Biochemist: A tyrosine stands out among the valines on the strands of this site. The target is small ribosomal subunit protein uS7 from Synechococcus sp., and the design is a helical minibinder.

Target: MSRRNRAPRRDVPPDPKYGSRLVTMLIHKLMMRGKASLAARILYDALEIVRERTGQDPLPVLENAVRNATPLVEVKARRVGGATYQVPVEVRAERGTSLALRWLVTFSRTRPGRTMSAKLANEIIDAANETGNAIRRREEVHRMAEANKAFAHYRY

Starting binder: DYERRLEIVLKIYLNFAEMMEELIEEMGKEDLKDVYEIQKDFREQFSERFKKRAGKMSEELREKFRELINRFKELLEKLKKKIEQ

In silico complex, binder last:
Amino acid sequence: MSRRNRAPRRDVPPDPKYGSRLVTMLIHKLMMRGKASLAARILYDALEIVRERTGQDPLPVLENAVRNATPLVEVKARRVGGATYQVPVEVRAERGTSLALRWLVTFSRTRPGRTMSAKLANEIIDAANETGNAIRRREEVHRMAEANKAFAHYRY
Amino acid sequence: DYERRLEIVLKIYLNFAEMMEELIEEMGKEDLKDVYEIQKDFREQFSERFKKRAGKMSEELREKFRELINRFKELLEKLKKKIEQ
Repeated sequence: MSRRNRAPRRDVPPDPKYGSRLVTMLIHKLMMRGKASLAARILYDALEIVRERTGQDPLPVLENAVRNATPLVEVKARRVGGATYQVPVEVRAERGTSLALRWLVTFSRTRPGRTMSAKLANEIIDAANETGNAIRRREEVHRMAEANKAFAHYRY
Repeated sequence: DYERRLEIVLKIYLNFAEMMEELIEEMGKEDLKDVYEIQKDFREQFSERFKKRAGKMSEELREKFRELINRFKELLEKLKKKIEQ
């Protein structure tokens, strides 16, 4: 008898400024120790920096950044005879968005810059232009899925 | 670009199919049984995704995905035969 191993999905409300679920999801990824108001300030400041530097509405820019950074395929590891057997699996839309948002945040933190808002803005702008660290991570995930290196045990 | 994204997926799965076709020639029966179950589940999920989005693809891309589905089907048949030997 099968069991459900996955928590139910939560509806994420749109954010109050842009009316976007994506913005709320990104605020959640930015949160540390439950500090939602700080994360929201960081994100809204970052989006204003995006507006200033691109001359564009920041929501479409963010949407493009997330779409570009969303992986399409990743490997899922399985054990076969004591070896790892990696199966390429298409990434579900919700997981893909979650990964893209996580990469935008984590790679922003390692960028040079005076403030987190400036670092995040630059990573968003770069991803919207198909460059930057989140895009490089997506490319790495695709290369791993394409290379199937887990089969090296059988190939020597 | 939706079609460009699908071509990336197609390329990865074609490479996977080619590697599996070669690799199963070297596997013992215990490993082949485990691989068969994994590949069966994989093909079922892949076919379901194709059916849901086939109408959104160009005819050329649809044909490439259909050939890939057939290739995984033949892989499963080959696996089953090797297990029975």

Structural biologist: That is target Tyr85, which faces the binder's second helix. The first helix runs past target Leu72, Pro88 and Glu146. All structures and binding changes here come from computation, with nothing observed experimentally.

Biochemist: What happens with Y13K, E22A and D31E in the binder?

Structural biologist: They are predicted to be strongly deleterious. In the parent sequence, Tyr13 hydrogen-bonds to the target's Glu90 backbone, Glu22 pairs with target Arg155, and Asp31 bonds to target Tyr154. The candidate cannot be placed reliably, so its contacts are unknown.

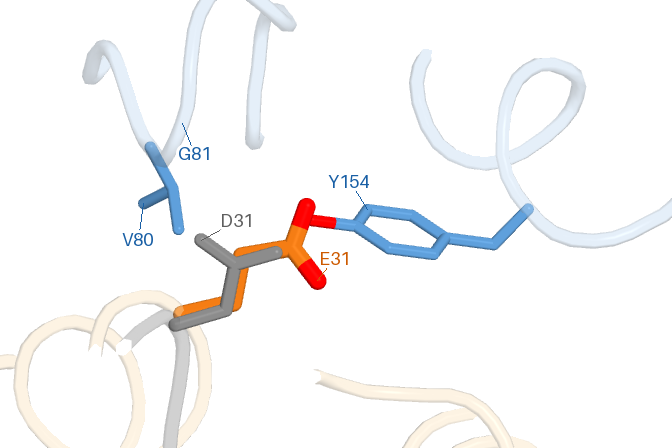
D31E overlaid on the parent pose near target Val80 and Tyr154, with the old side chain gray, the new one orange and target residues blue. In every panel, a dashed line is a polar contact in that particular model; a bond that most other predictions lack is treated as absent in the text.

Biochemist: And D1L, R5I and E22L?

Structural biologist: Expected affinity drops sharply, again without a dependable pose. Binder Asp1 has no steady partner, but Arg5 bonds to the target's Arg67 backbone. Hydrocarbon side chains can replace neither that bond nor Glu22's salt bridge, which may matter.

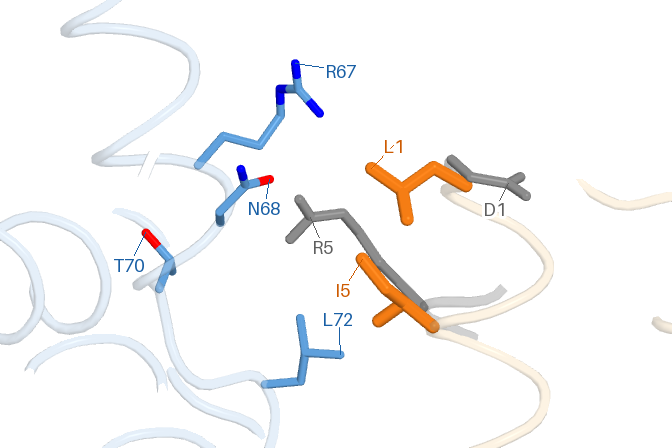
R5I and D1L overlaid on the parent pose near target Arg67 and Leu72.

Biochemist: What about V9I, F16W and Q45Y?

Structural biologist: The modelled interface improves greatly. On the first helix, Ile9 adds target Leu72 to valine's contacts with Val73 and Glu90. Trp16 stays against target Pro88 and gives up Val87 and Phe151, but bonds to Asn148, as phenylalanine cannot. On the second helix, Tyr45 bonds to target Glu90, where glutamine had no steady contact. Extra reach and new hydrogen bonds plausibly share the credit, and this becomes the parent sequence.

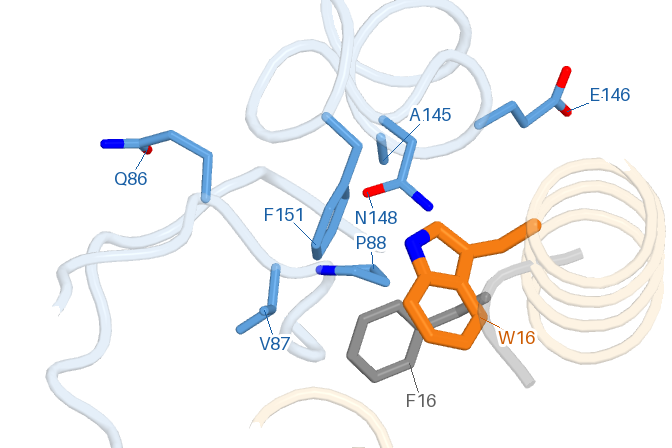
F16W beside target Pro88, Asn148 and Phe151.

Biochemist: How do R5Y, Y13F and E26D fare?

Structural biologist: They are predicted to be very harmful, and the binder's position becomes uncertain. In the parent, Arg5 touches target Leu72 and Glu26 touches target Tyr154. Tyr13 now bonds to the target's Pro88 backbone, so losing its hydroxyl is one possible cause.

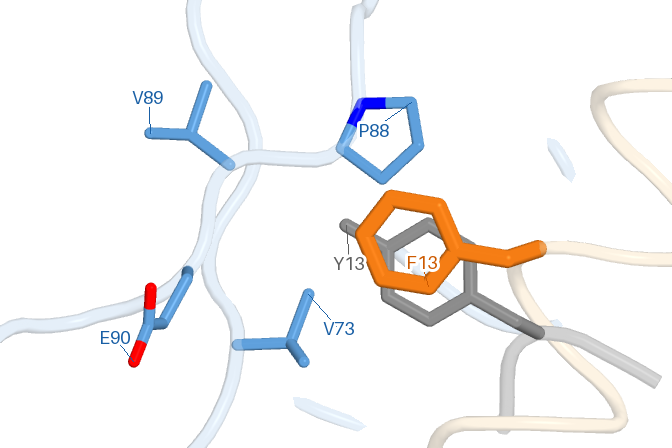
Y13F near target Val73, Pro88 and Glu90.

Biochemist: Suppose the changes are D1W, Y13I and M27F.

Structural biologist: A large loss of affinity is expected, with no trustworthy pose. Binder Asp1 only grazes target Arg67, while loop residue Met27 rests against target Phe151 and Tyr154. Isoleucine removes both ring and hydroxyl from position 13, though the bulkier loop residues could also contribute.

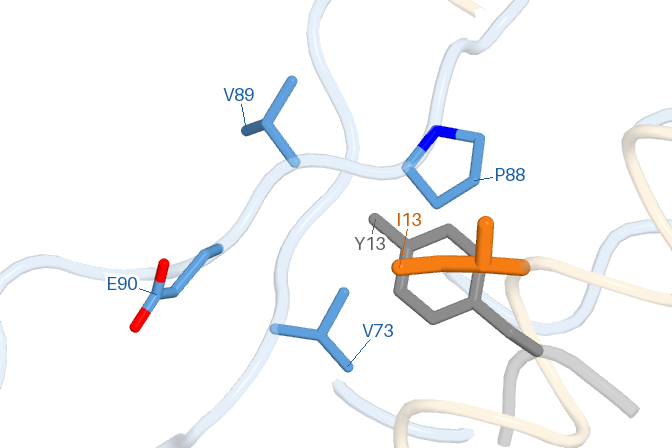
Y13I near target Val73, Pro88 and Glu90.

Biochemist: What do V35Y and F42Y do on the second helix?

Structural biologist: They are predicted to be beneficial. Val35 reaches only target Phe151, whereas Tyr35 also meets Tyr85 and Ala150. Phe42 simply leans on target Pro88, whereas Tyr42 bonds to its backbone. The pair apparently suits an aromatic surface beside an accessible backbone, and both changes are carried forward.

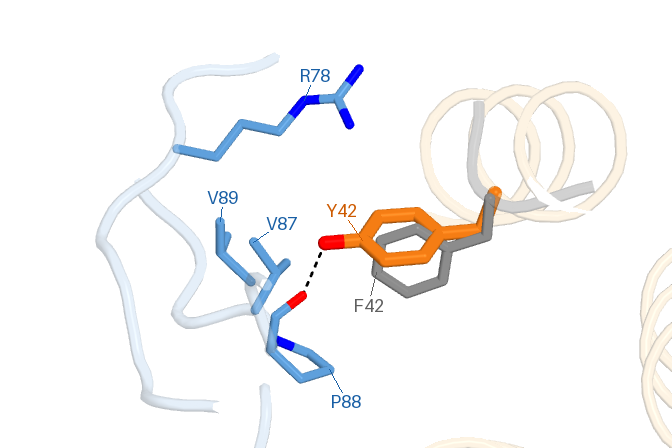
F42Y beside target Val87 and Pro88.

Biochemist: Then I8D with Y35W?

Structural biologist: The modelled interface deteriorates badly. Asp8 loses isoleucine's contact with target Leu72, a poor partner for a charge. Trp35 adds target Val80 and Val87, but the pose shifts, and binder Ile12 leaves target His142 and Glu146. Either the charge or the larger ring could be responsible.

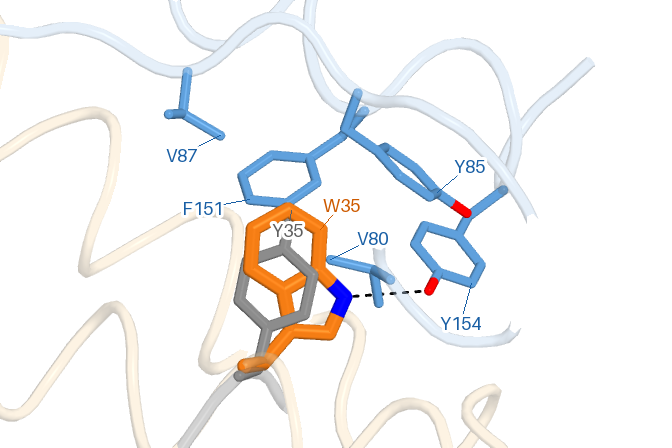
Y35W near target Val80, Tyr85 and Phe151, with the old binder overlaid on the new pose.

Biochemist: How about I12E, D34W and Y35T?

Structural biologist: That combination is predicted to be highly deleterious, and no clear pose emerges. Binder Ile12 sits among target Val73, His142, Ala145 and Glu146, where glutamate might be repelled. The changes also remove Asp34's hydrogen bond to target Tyr85 and Tyr35's ring.

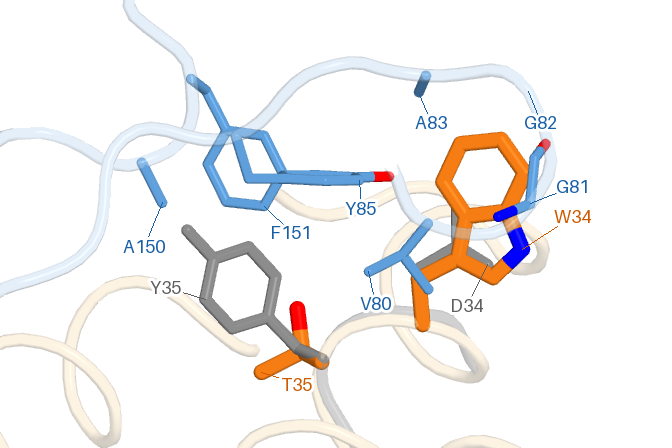
D34W and Y35T overlaid on the parent pose near target Val80, Tyr85 and Phe151.

Biochemist: What follows from R5K, I8T and M19N on the first helix?

Structural biologist: They are expected to enhance affinity. Lys5 and Thr8 both preserve contact with target Leu72. Met19 rests against target Ala147, while Asn19 bonds to the Glu146 backbone, and binder Met20 gains target Asn148. A small amide may suit this polar patch, though its effect is not isolated. All three enter the parent sequence.

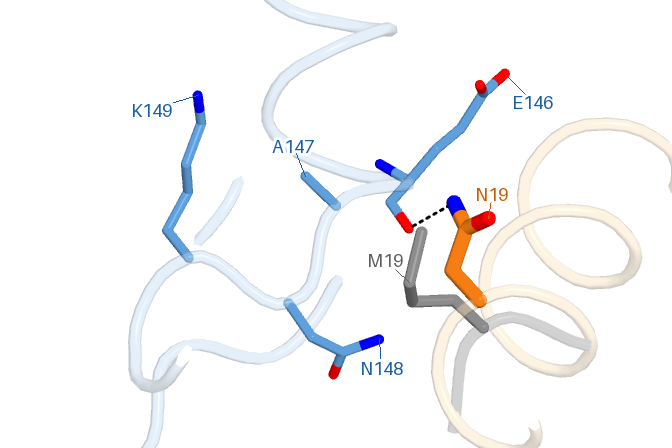
M19N beside target Glu146, Ala147 and Asn148.

Biochemist: And K5F with I38V?

Structural biologist: The pair is predicted to be very harmful, leaving the pose unresolved. Binder Ile38 spans target Arg78, Val80, Tyr85 and Val87, and valine is shorter. Phenylalanine replaces a flexible, charged chain beside target Leu72, echoing the earlier candidates with isoleucine or tyrosine there.

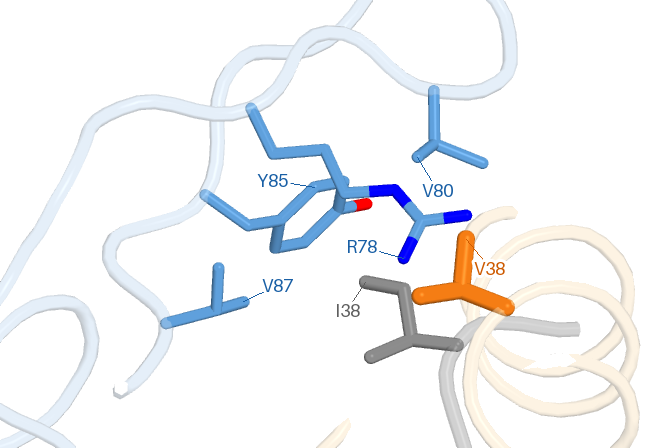
I38V overlaid on the parent pose near target Arg78, Val80, Tyr85 and Val87.

Biochemist: What if I38V comes with L23Q and D34F?

Structural biologist: The predicted effect is neutral. Val38 loses target Val80 and Tyr85, but Phe34 covers both, along with Arg78 and Val87, perhaps compensating despite losing aspartate's hydrogen bond. Binder position 23 trades target Asn148 for Phe151. The parent sequence stays.

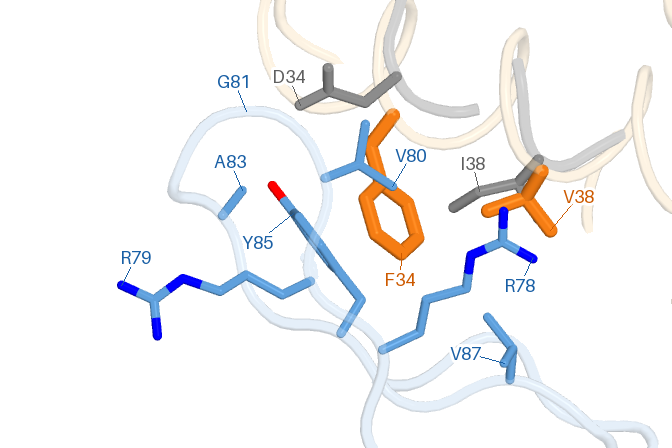
D34F and I38V near target Arg78, Val80, Tyr85 and Val87.

Biochemist: And D34F paired with Y35F?

Structural biologist: This is expected to reduce affinity. Phe34 adds target Val87 but cannot bond to Tyr85. Phe35 loses tyrosine's steady contacts with target Tyr85 and Phe151, and binder Ile38 leaves target Val80 and Tyr85. Tyr35's hydroxyl may matter, although it shows no hydrogen bond to the target in the parent.

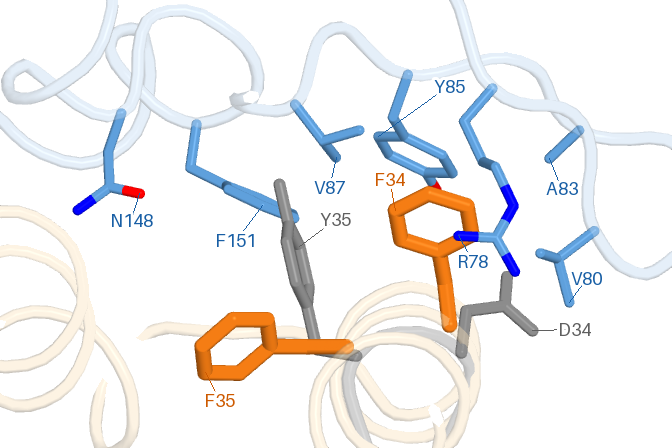
D34F and Y35F near target Val80, Tyr85 and Phe151.

Biochemist: Where do Y13F, N19Y and Y42N lead?

Structural biologist: To a severe deterioration of the modelled interface, with no reliable placement. Binder Tyr13 and Tyr42 bond to the target's Pro88 backbone, and Asn19 to that of Glu146. Changing them together probably disturbs anchors on both helices.

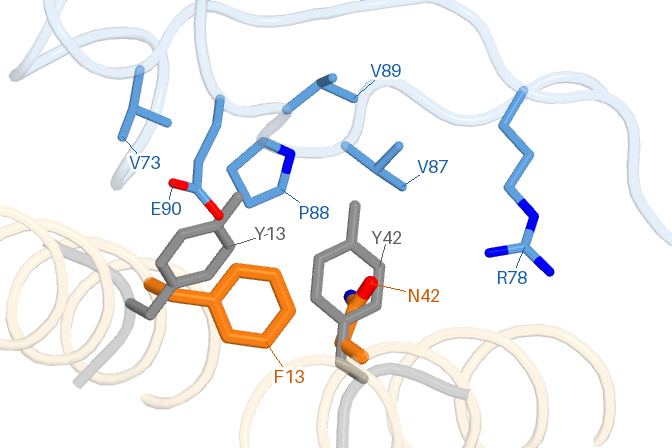
Y13F and Y42N overlaid on the parent pose near target Val87, Pro88 and Glu90.

Biochemist: What about Y13I with I38Q?

Structural biologist: They are predicted to be strongly deleterious. Ile13 still touches target Pro88 but loses the backbone bond and Val73. Gln38 keeps target Val80 and Tyr85 but loses Arg78 and Val87. Binder Asp31 and Asp34 also stop bonding to target Tyr85, and a new bond from binder Tyr35 to target Asn148 apparently cannot compensate.

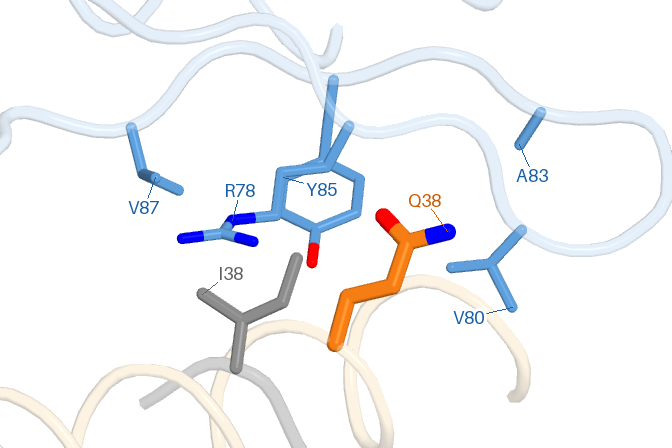
I38Q near target Arg78, Val80, Tyr85 and Val87.

Biochemist: How do I38V, F46P and R49Q compare?

Structural biologist: Expected affinity falls steeply. Val38 loses target Val87, and Gln49 gives up the salt bridge to target Glu90, although binder Arg53 forms one instead. The aspartate bonds to target Tyr85 disappear too. Phe46 only brushes target Glu90, so proline's cost may lie in distorting the second helix.

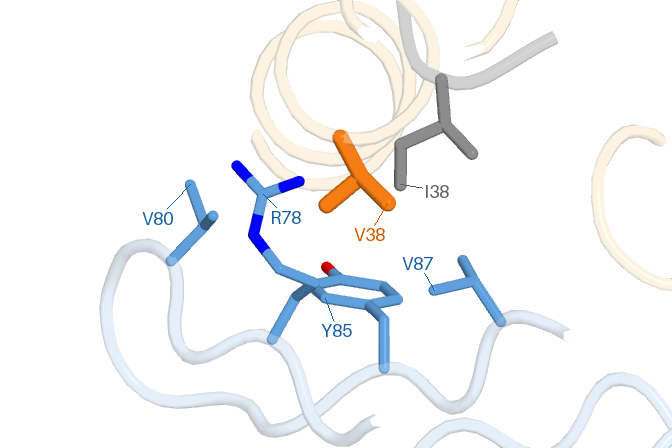
I38V near target Arg78, Val80, Tyr85 and Val87.

Biochemist: And I9L with L23A?

Structural biologist: The changes are predicted to be harmful. Leu9 keeps target Val73 and Glu90 but misses Leu72, suggesting that isoleucine's branching fits better. Ala23 touches target Phe151 instead of Asn148, which binder Met20 also loses.

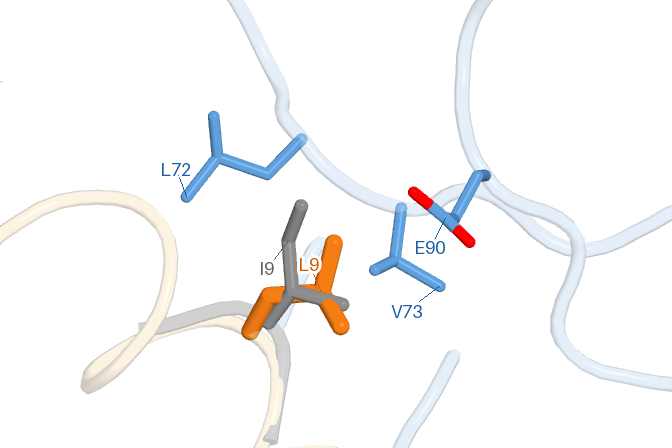
I9L near target Leu72, Val73 and Glu90.

Biochemist: What comes of D1Y, L23D and Y45H?

Structural biologist: The modelled interface deteriorates sharply, and the pose is undetermined. Binder Asp1 now forms a salt bridge with target Arg67, which tyrosine cannot. Aspartate puts a charge where Leu23 meets target Asn148, and histidine may be too short for Tyr45's bond to target Glu90.

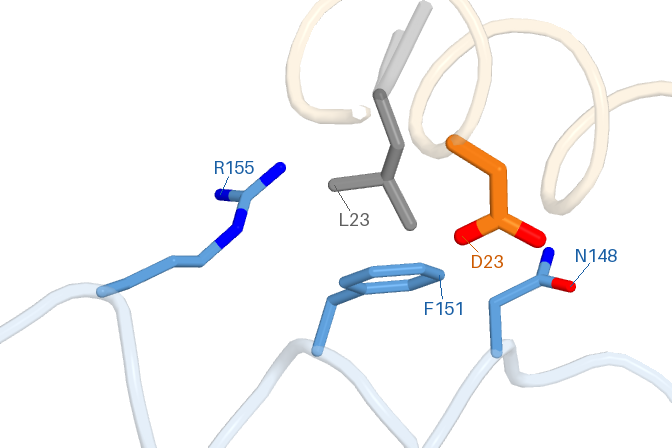
L23D overlaid on the parent pose near target Asn148, Phe151 and Arg155.

Biochemist: And D31E, Y35F and D41G?

Structural biologist: They are expected to reduce affinity. Glu31 keeps the bond to target Tyr85, but both it and Phe35 trade target Phe151 for Val80. Gly41 removes a salt bridge to target Arg78 and may loosen the helix, while binder Asp34 switches from target Tyr85 to the Gly81 backbone.

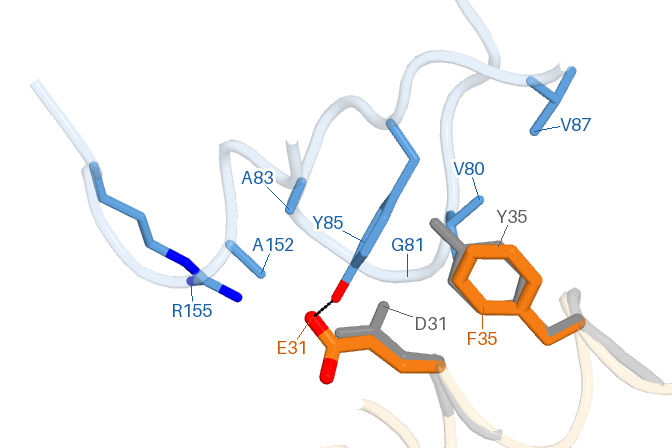
D31E and Y35F near target Val80 and Tyr85, with the old binder overlaid on the new pose.

Biochemist: Which design is best overall?

Structural biologist: The one carrying R5K, I8T, V9I, F16W, M19N, V35Y, F42Y and Q45Y. It is predicted to bind far better than the start, with a confidently modelled interface.

Final binder: DYERKLETILKIYLNWAENMEELIEEMGKEDLKDYYEIQKDYREYFSERFKKRAGKMSEELREKFRELINRFKELLEKLKKKIEQ

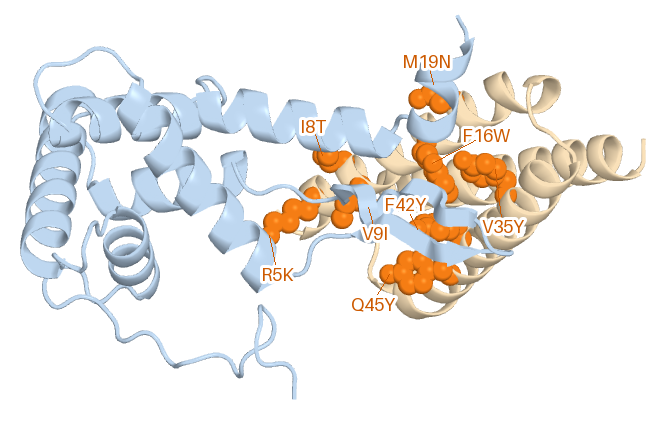
The final complex, with the target pale blue, the binder pale orange and changed side chains as orange spheres.

Biochemist: So what does this target want from a binder?

Structural biologist: The predictions favor hydrophobic contact interspersed with hydrogen bonds, though the changes come in groups, so individual preferences are inferences. On the first helix, they favor isoleucines at 9 and 12 against target Val73, Tyr13 bonding to the Pro88 backbone, Trp16 bonding to Asn148, and Asn19 bonding to the Glu146 backbone. Lys5 and Thr8 suit target Leu72.

On the second helix, they favor Tyr35 against target Tyr85 and Phe151, aspartates at 31 and 34 bonding to Tyr85, and Ile38 across the neighboring valines, although Phe34 with Val38 appears tolerable alongside Gln23. Binder Tyr42 supplies a bond to the target's Pro88 backbone, Asp41 pairs with target Arg78, and Tyr45 and Arg49 engage target Glu90.

They argue against replacing binder Tyr13 or Tyr35, even with phenylalanine. They also disfavor hydrophobic or aromatic residues at 5, acidic ones at 8, 12 or 23, and proline or glycine within the second helix.